# Substitutions in an antibody Fv against a Cyanovirin-N domain-containing protein

The target was a Cyanovirin-N domain-containing protein from Sordariomycetes.

Target sequence: MHFTTTLASLVLLGSSTISGVEAKCFTSGITWPGGLHVFVAEVERECRCGAFAGTFRPGEVKYKCIQYGSGTKMEYSITNKNTRDSFDLQDEHCIGGLSDEIRGCSRGGSSEKSGWVFTSDPNEGRC

Starting Fv, numbered sequentially along each chain: VH: QVQLQESGPGLVKPSETLSLTCTVSGFDLSLFAMHWVRQAPGKGLEWLGVIDSDGDRYYNTPFTSRLTISVDTSKNQFSLKLSSVTAADTAVYYCARQASRNFEHWGQGTLVTVSS VL: EIVLTQSPDFQSVTPKEKVTITCRASQSVNFYLHWYQQKPDQSPKLLIKHILILESGIPSRFSGSGSGTDFTLTINSLEAEDAATYYCQQSESPPWTFGQGTKLEIK

Computed backbone of the complex, before any changes:
Amino acid sequence: MHFTTTLASLVLLGSSTISGVEAKCFTSGITWPGGLHVFVAEVERECRCGAFAGTFRPGEVKYKCIQYGSGTKMEYSITNKNTRDSFDLQDEHCIGGLSDEIRGCSRGGSSEKSGWVFTSDPNEGRC
Amino acid sequence: QVQLQESGPGLVKPSETLSLTCTVSGFDLSLFAMHWVRQAPGKGLEWLGVIDSDGDRYYNTPFTSRLTISVDTSKNQFSLKLSSVTAADTAVYYCARQASRNFEHWGQGTLVTVSS
Amino acid sequence: EIVLTQSPDFQSVTPKEKVTITCRASQSVNFYLHWYQQKPDQSPKLLIKHILILESGIPSRFSGSGSGTDFTLTINSLEAEDAATYYCQQSESPPWTFGQGTKLEIK
Repeated sequence: MHFTTTLASLVLLGSSTISGVEAKCFTSGITWPGGLHVFVAEVERECRCGAFAGTFRPGEVKYKCIQYGSGTKMEYSITNKNTRDSFDLQDEHCIGGLSDEIRGCSRGGSSEKSGWVFTSDPNEGRC
Repeated sequence: QVQLQESGPGLVKPSETLSLTCTVSGFDLSLFAMHWVRQAPGKGLEWLGVIDSDGDRYYNTPFTSRLTISVDTSKNQFSLKLSSVTAADTAVYYCARQASRNFEHWGQGTLVTVSS
Repeated sequence: EIVLTQSPDFQSVTPKEKVTITCRASQSVNFYLHWYQQKPDQSPKLLIKHILILESGIPSRFSGSGSGTDFTLTINSLEAEDAATYYCQQSESPPWTFGQGTKLEIK
């Protein structure tokens, strides 16, 4: 019951239509299982010293799949949209980009911000 | 296991309405966007439209006046109605479940022939 | 509408050879480009999602690459069972669209 109420409140917050900017939430799939802080923490680790650390080559997509129990996986990706230049993504921008999709989109989402695409997505299955 | 199965009449007369049902099992239909895709004999795949988990619909432009997609979660079914059919609507019709933005599960397909 | 153009339309290939199939989008699809395999009289099967991620159970001889508007499906050592039609599909913006398909036959 509490989770249902929280999801309803999150959905209202997930109607994240902000003046002239719209988060691209997925409208299909499972919801984040449990407390969102767990998924934000794992994104923070991957940004600081994991799969998303370091340089992104032109057009590069970095991807990380993290298992949650036996039947749920969390799929994270970041794309450098610049097709000419490599960039380092600052940790705070990496964390903010992925965690905004977690907090703002109950079924995950994908948004473009300042030449980067951030995707955070809970799915059925195993990595 | 996720299963999708299309059903409906295999033969429809021109000018009538084609009606198909996709029956699903192994997942909660209310959580997933569901799509219809068709393939004319010997041709490529053509996306028809979607009903998302909130009940919002989007139809491919050529079909906006003829296509209705609906869902009945209590029966684990979603359906397609295509009105005023012609021979050009002869195709195999697939239902597909949307993962985040791709089709990870497809039905077997059902052939619908539009003929007098 | 985003048009996807595949090349070639048809290819006849000797087993064990490397095969490449290209997909060009009329405008950027970011990373929302996916590949499907369809064998005769079967439903399409998802091979690769988000340009480069193999779906579970797909053999490692399949790989994807590309960015923005230009994408490639590669089969590194063709097996006889790979004879099929291959489709790219974009889901950046509705209407979602498929390439026209590439039919792959074994010599």

Every structure and binding outcome described here came from computation, with nothing measured by experiment.

## VH R101G

VH R101G left predicted binding about level with the starting design, which remained the reference. In CDR-H3, Arg101 had rested against target Phe26. Glycine made no lasting contact, and the Fv shifted on the target. The arginine's packing therefore seemed dispensable, although the shift may have compensated for its loss.

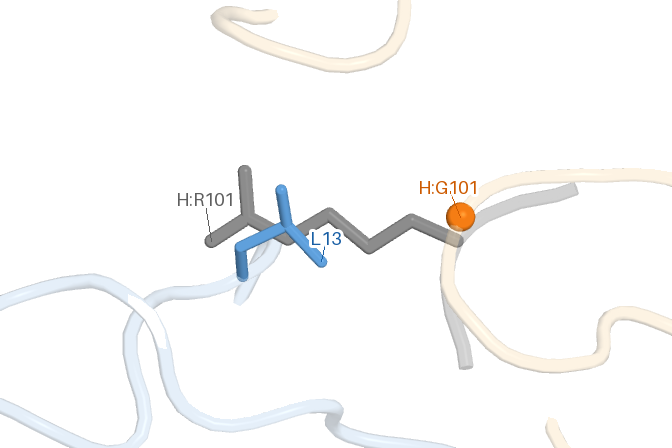
VH R101G near target Leu13, with the earlier binder overlaid on the new pose (old side chain gray, new residue orange, target blue). Only one of the repeated predictions is pictured each time, with dashes for its possible hydrogen bonds; the text follows the consensus of the predictions, so the two can differ.

## VH D52H/S100M and VL I51Y

Combining VH D52H/S100M with VL I51Y was predicted to weaken binding greatly. In the reference, CDR-H3 Ser100 lay against target Phe26 and hydrogen-bonded to target Asp121. CDR-H2 Asp52 only grazed target Thr27, and CDR-L2 Ile51 had no consistent partner. The mutant could not be placed reliably on the target. Three larger side chains may have crowded the interface, but none could be blamed individually.

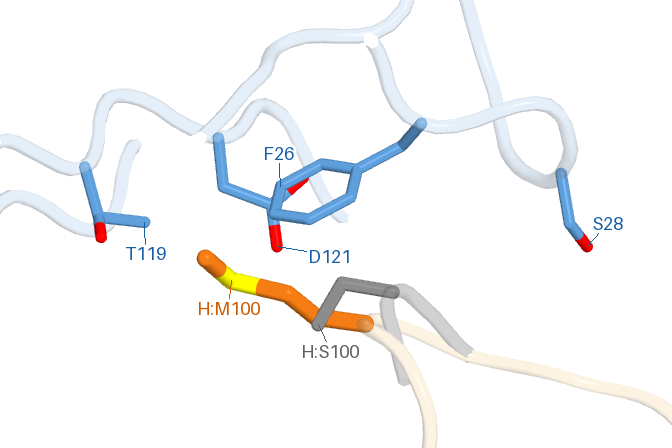
VH S100M, overlaid on the earlier pose, with target Phe26, Ser28, Thr119 and Asp121.

## VH S100D

VH S100D was computed to be unfavorable. It replaced the hydrogen-bond partner of target Asp121 with a larger, negatively charged residue. Repulsion between the carboxylates was a plausible cause, as was crowding, but the mutant gave no dependable model in which to check either.

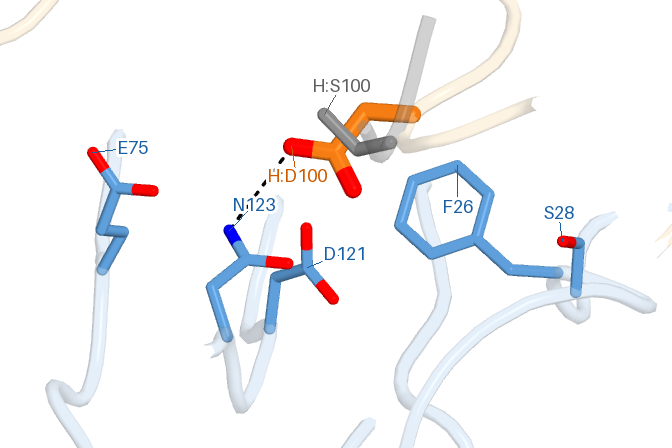
VH S100D among target Phe26, Ser28, Glu75, Asp121 and Asn123.

## VH A33Y

With VH A33Y, predicted binding was much weaker. Ala33 in CDR-H1 had hydrogen-bonded through its backbone to target Ser28, whereas the mutant's placement was uncertain. A backbone bond requires the main chain to approach closely, and a tyrosine ring may have prevented that.

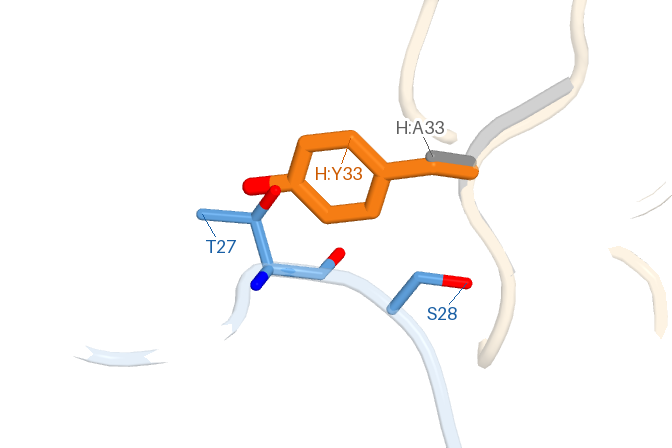
VH A33Y, overlaid on the earlier pose, beside target Thr27 and Ser28.

## VH S100W

VH S100W brought a large predicted loss. An indole could in principle stack on target Phe26, but no credible bound arrangement emerged. The space serine occupied between target Phe26 and Asp121 was probably too small for tryptophan.

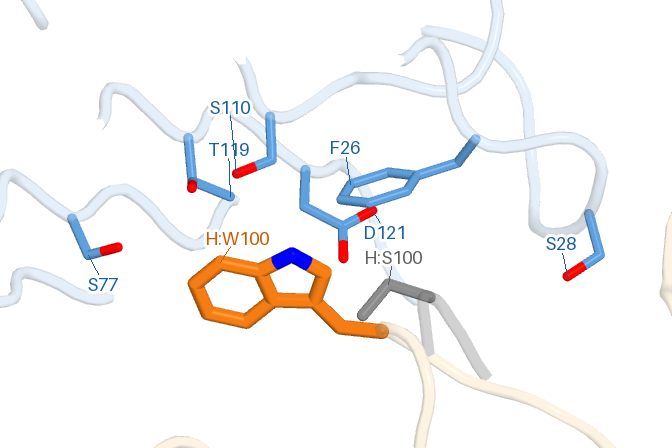
VH S100W with surrounding target residues, including Phe26, Ser28 and Asp121.

## VH R101F and VL F31L/I53F

VH R101F together with VL F31L/I53F was predicted to destabilize the complex severely. All three original residues had packing partners: VH Arg101 met target Phe26, CDR-L1 Phe31 met target Val117, and CDR-L2 Ile53 met target Tyr63. The replacements were all hydrophobic, yet the mutant found no well-defined position. Shape may have mattered more than hydrophobicity, though the individual effects could not be separated.

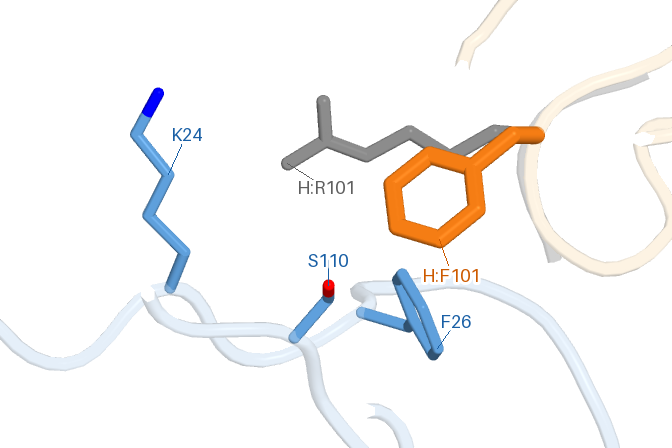
VH R101F, overlaid on the earlier pose, near target Lys24, Phe26 and Ser110.

## VH L31K/F32V and VL I53L

VH L31K/F32V with VL I53L was computed to be roughly neutral and was not kept. In CDR-H1, Leu31 had shared a main-chain hydrogen bond with target Gly29, which VH Phe32 also touched. In the shifted complex, VH Lys31 skimmed target Ile30 and Glu124, VH Val32 leaned on that glutamate, and VL Leu53 preserved the contact with target Tyr63.

VH Ala33 and Gln98 lost their bonds to target Ser28. Meanwhile, VH Asp54 gained a salt bridge to target Arg107, and VH Ser100 gained hydrogen bonds to target Lys73 and Glu75. The gains and losses apparently offset each other.

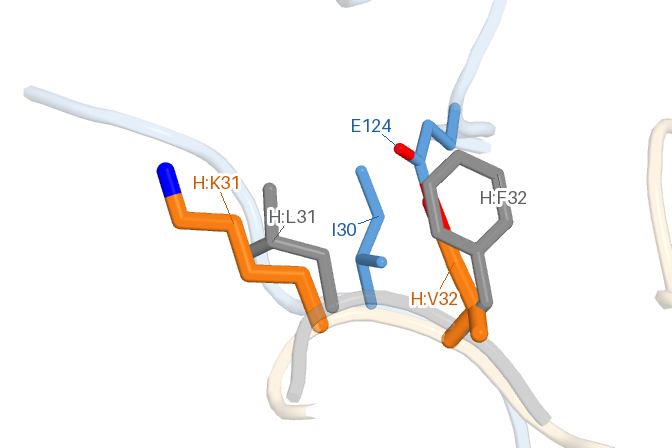
VH L31K/F32V near target Ile30 and Glu124, with the earlier binder overlaid on the new pose.

## VH Q98H

Predicted binding was far weaker with VH Q98H. Gln98 in CDR-H3 had nestled against target Ser28 and bonded to it through the backbone. The mutant's contacts could not be established, but a rigid imidazole may have fitted poorly where a flexible side chain had been.

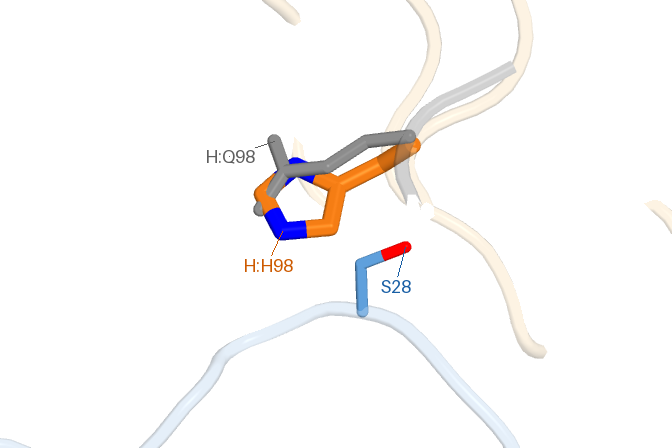
VH Q98H, overlaid on the earlier pose, next to target Ser28.

## VL N30D

VL N30D made little difference to predicted binding, so the reference stood. Asn30 in CDR-L1 had hydrogen-bonded to target Lys81. Aspartate could have formed a salt bridge there but only brushed the lysine, suggesting that this contact contributed little.

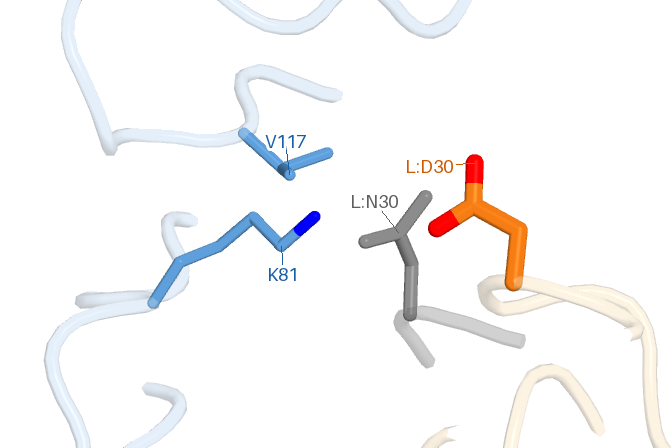
VL N30D with target Lys81 and Val117.

## VH S100I

VH S100I was computed to be strongly unfavorable, and its complex could not be modelled with confidence. Isoleucine branches close to the backbone and has no hydroxyl to offer target Asp121. As with tryptophan, extra bulk beside target Phe26 seemed poorly tolerated.

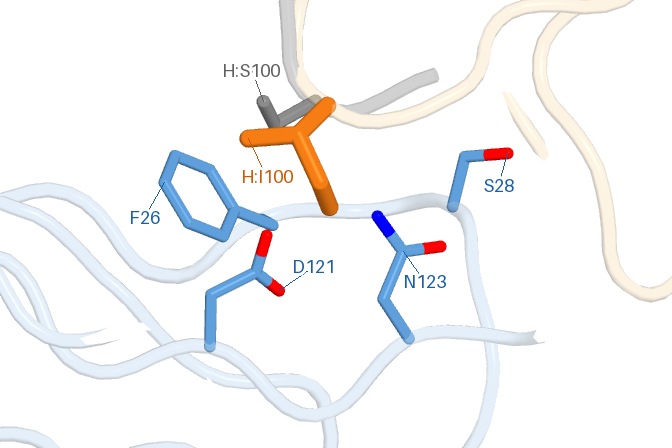
VH S100I among target Phe26, Ser28, Asp121 and Asn123.

## VH Q98E

VH Q98E produced a large predicted gain and became the new reference. Glu98 retained glutamine's packing and backbone hydrogen bond with target Ser28. The Fv shifted, and VH Ser100 added a main-chain hydrogen bond to that same target serine.

Unlike histidine, glutamate nearly preserves glutamine's shape, which may have let the loop settle closer. The contacts did not reveal a role for the negative charge itself.

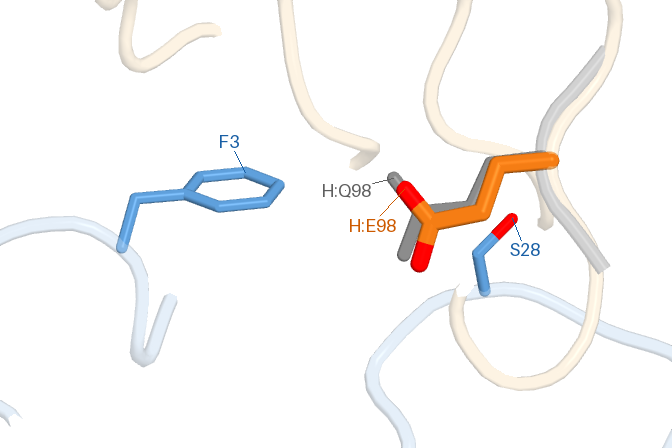
VH Q98E near target Phe3 and Ser28, with the earlier binder overlaid on the new pose.

## VH A99T

Added to the Glu98 reference, VH A99T was predicted to weaken binding and was dropped. At this CDR-H3 position, both alanine and threonine made only glancing contact with target Ser28 and Asn123, so the contacts did not explain the loss. Threonine's branching may have strained the loop.

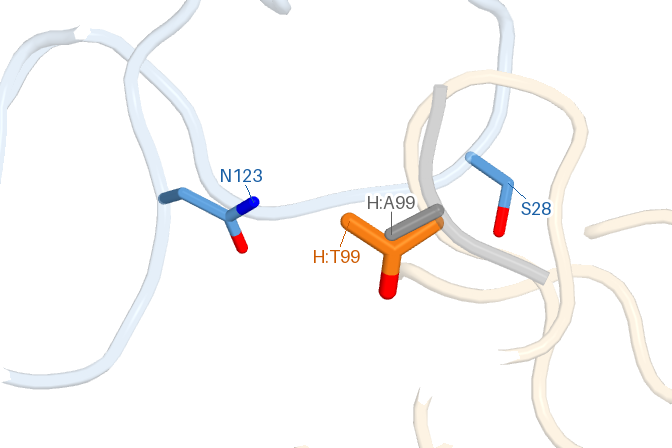
VH A99T beside target Ser28 and Asn123.

## VH M34I and VL N30S/L52A

VH M34I with VL N30S/L52A was predicted to stabilize the complex, and all three joined VH Q98E in the reference. Neither residue at position 34 of CDR-H1 engaged the target consistently. VL Ser30 gave up asparagine's marginal contacts with target Glu22 and Lys81, while CDR-L2 Ala52 still met target Val61, as leucine had.

The Fv moved, bringing VH Phe32 against target Ile30. Smaller VL side chains may have allowed this reseating, but no single substitution could be credited.

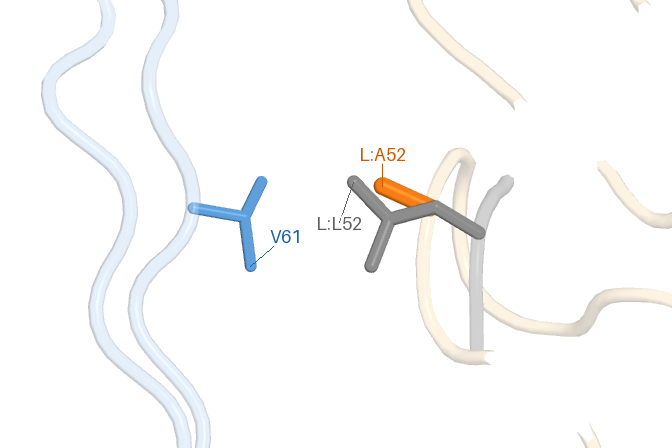
VL L52A next to target Val61.

## VH F32Q/A99H and VL Y32W

A large predicted loss followed VH F32Q/A99H with VL Y32W. VH Phe32 had covered target Gly29 and Ile30, which glutamine scarcely reached. VH His99 now engaged target Asp121 and Asn123, and CDR-L1 Trp32 pressed on target Phe26 and Ser110, which tyrosine had only grazed.

However, the Fv shifted. VH Ala33 and Glu98 lost their backbone bonds to target Ser28, and VH Ser53 lost its bond to target Arg107. VH Glu104 gained a bond to target Asn123 but approached the like-charged target Glu75. The new contacts apparently could not repay these costs, whichever substitution caused them.

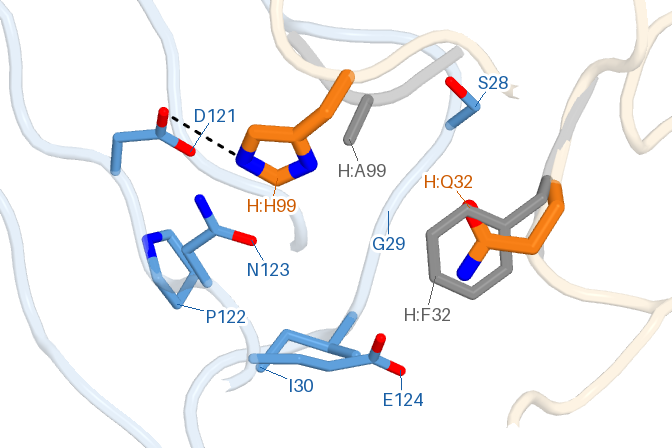
VH F32Q/A99H with target residues including Ser28, Gly29, Ile30, Asp121 and Asn123.

## VH S100H

VH S100H made predicted binding much weaker. Histidine still touched target Phe26 and bonded to target Asp121, and it also reached target Asn123. Yet serine's main-chain bond to target Ser28 disappeared as the Fv shifted, along with the bonds from VH Ala33 to target Ser28 and VH Ser53 to target Arg107. VH Glu98 traded its packing on target Ser28 for a hydrogen bond.

Keeping a bond to target Asp121 was thus insufficient, which pointed to small size as serine's main advantage.

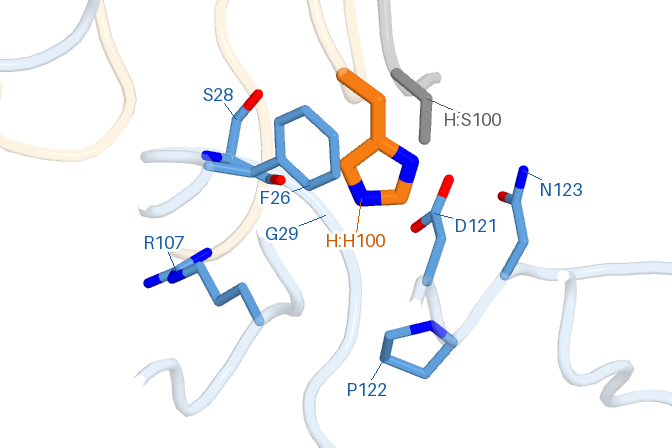
VH S100H with target residues including Phe26, Ser28, Arg107, Asp121 and Asn123.

## VL F31I

VL F31I was predicted to strengthen binding and was carried forward. In CDR-L1, phenylalanine had lain against target Ser110 and Val117, whereas isoleucine met target Thr79 and Val117. As the Fv adjusted, VH Arg101 and VL Tyr32 closed onto target Phe26, and VL Ile51 onto target Val61. The more compact side chain probably let its neighbors approach. Leucine had been tried here only alongside other substitutions, so its own effect remained unknown.

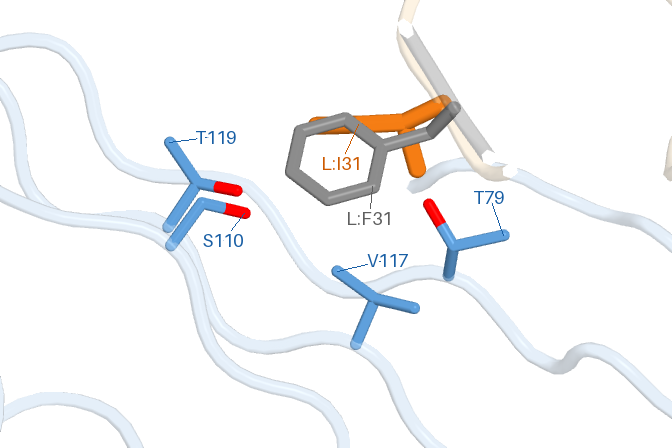
VL F31I among target Thr79, Ser110, Val117 and Thr119.

## The resulting design and what the predictions favored

The best design carried VH M34I/Q98E and VL N30S/F31I/L52A. Its predicted binding was much stronger than the starting design's, and its interface was modelled with confidence.

Final Fv: VH: QVQLQESGPGLVKPSETLSLTCTVSGFDLSLFAIHWVRQAPGKGLEWLGVIDSDGDRYYNTPFTSRLTISVDTSKNQFSLKLSSVTAADTAVYYCAREASRNFEHWGQGTLVTVSS VL: EIVLTQSPDFQSVTPKEKVTITCRASQSVSIYLHWYQQKPDQSPKLLIKHIAILESGIPSRFSGSGSGTDFTLTINSLEAEDAATYYCQQSESPPWTFGQGTKLEIK

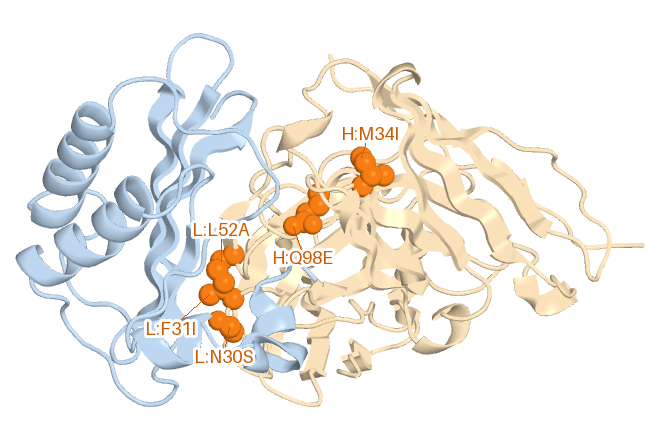
The whole final complex, with the target pale blue, the binder pale orange and side chains that differ from the start as orange spheres.

Above all, the predictions favored a close fit to the target loop from Phe26 to Ile30. VH Ala33, Glu98 and Ser100 all bonded through their backbones to target Ser28, while VH Leu31 and Phe32 held target Gly29. The preferred VH side chains were small at 33, 99 and 100, with glutamate at 98. Around them, VH Ser53 bonded to target Arg107, and salt bridges joined VH Arg97 to target Glu124 and VL Lys49 to target Glu75.

In VL, the favored design used compact hydrophobic residues against the target's strands: Ile31 on target Thr79 and Val117, Ile51 and Ala52 on target Val61, and Ile53 on target Tyr63. Target Phe26 was covered by VH Arg101 and VL Tyr32, and target Phe3 by VH His35 and Val50 with VL Pro94 and Trp96.

The predictions disfavored a ring at VH 33 or 98, threonine at VH 99, and every replacement tried for VH Ser100. No mutant that gave up backbone bonds to target Ser28 achieved a predicted gain, even when it added contacts elsewhere.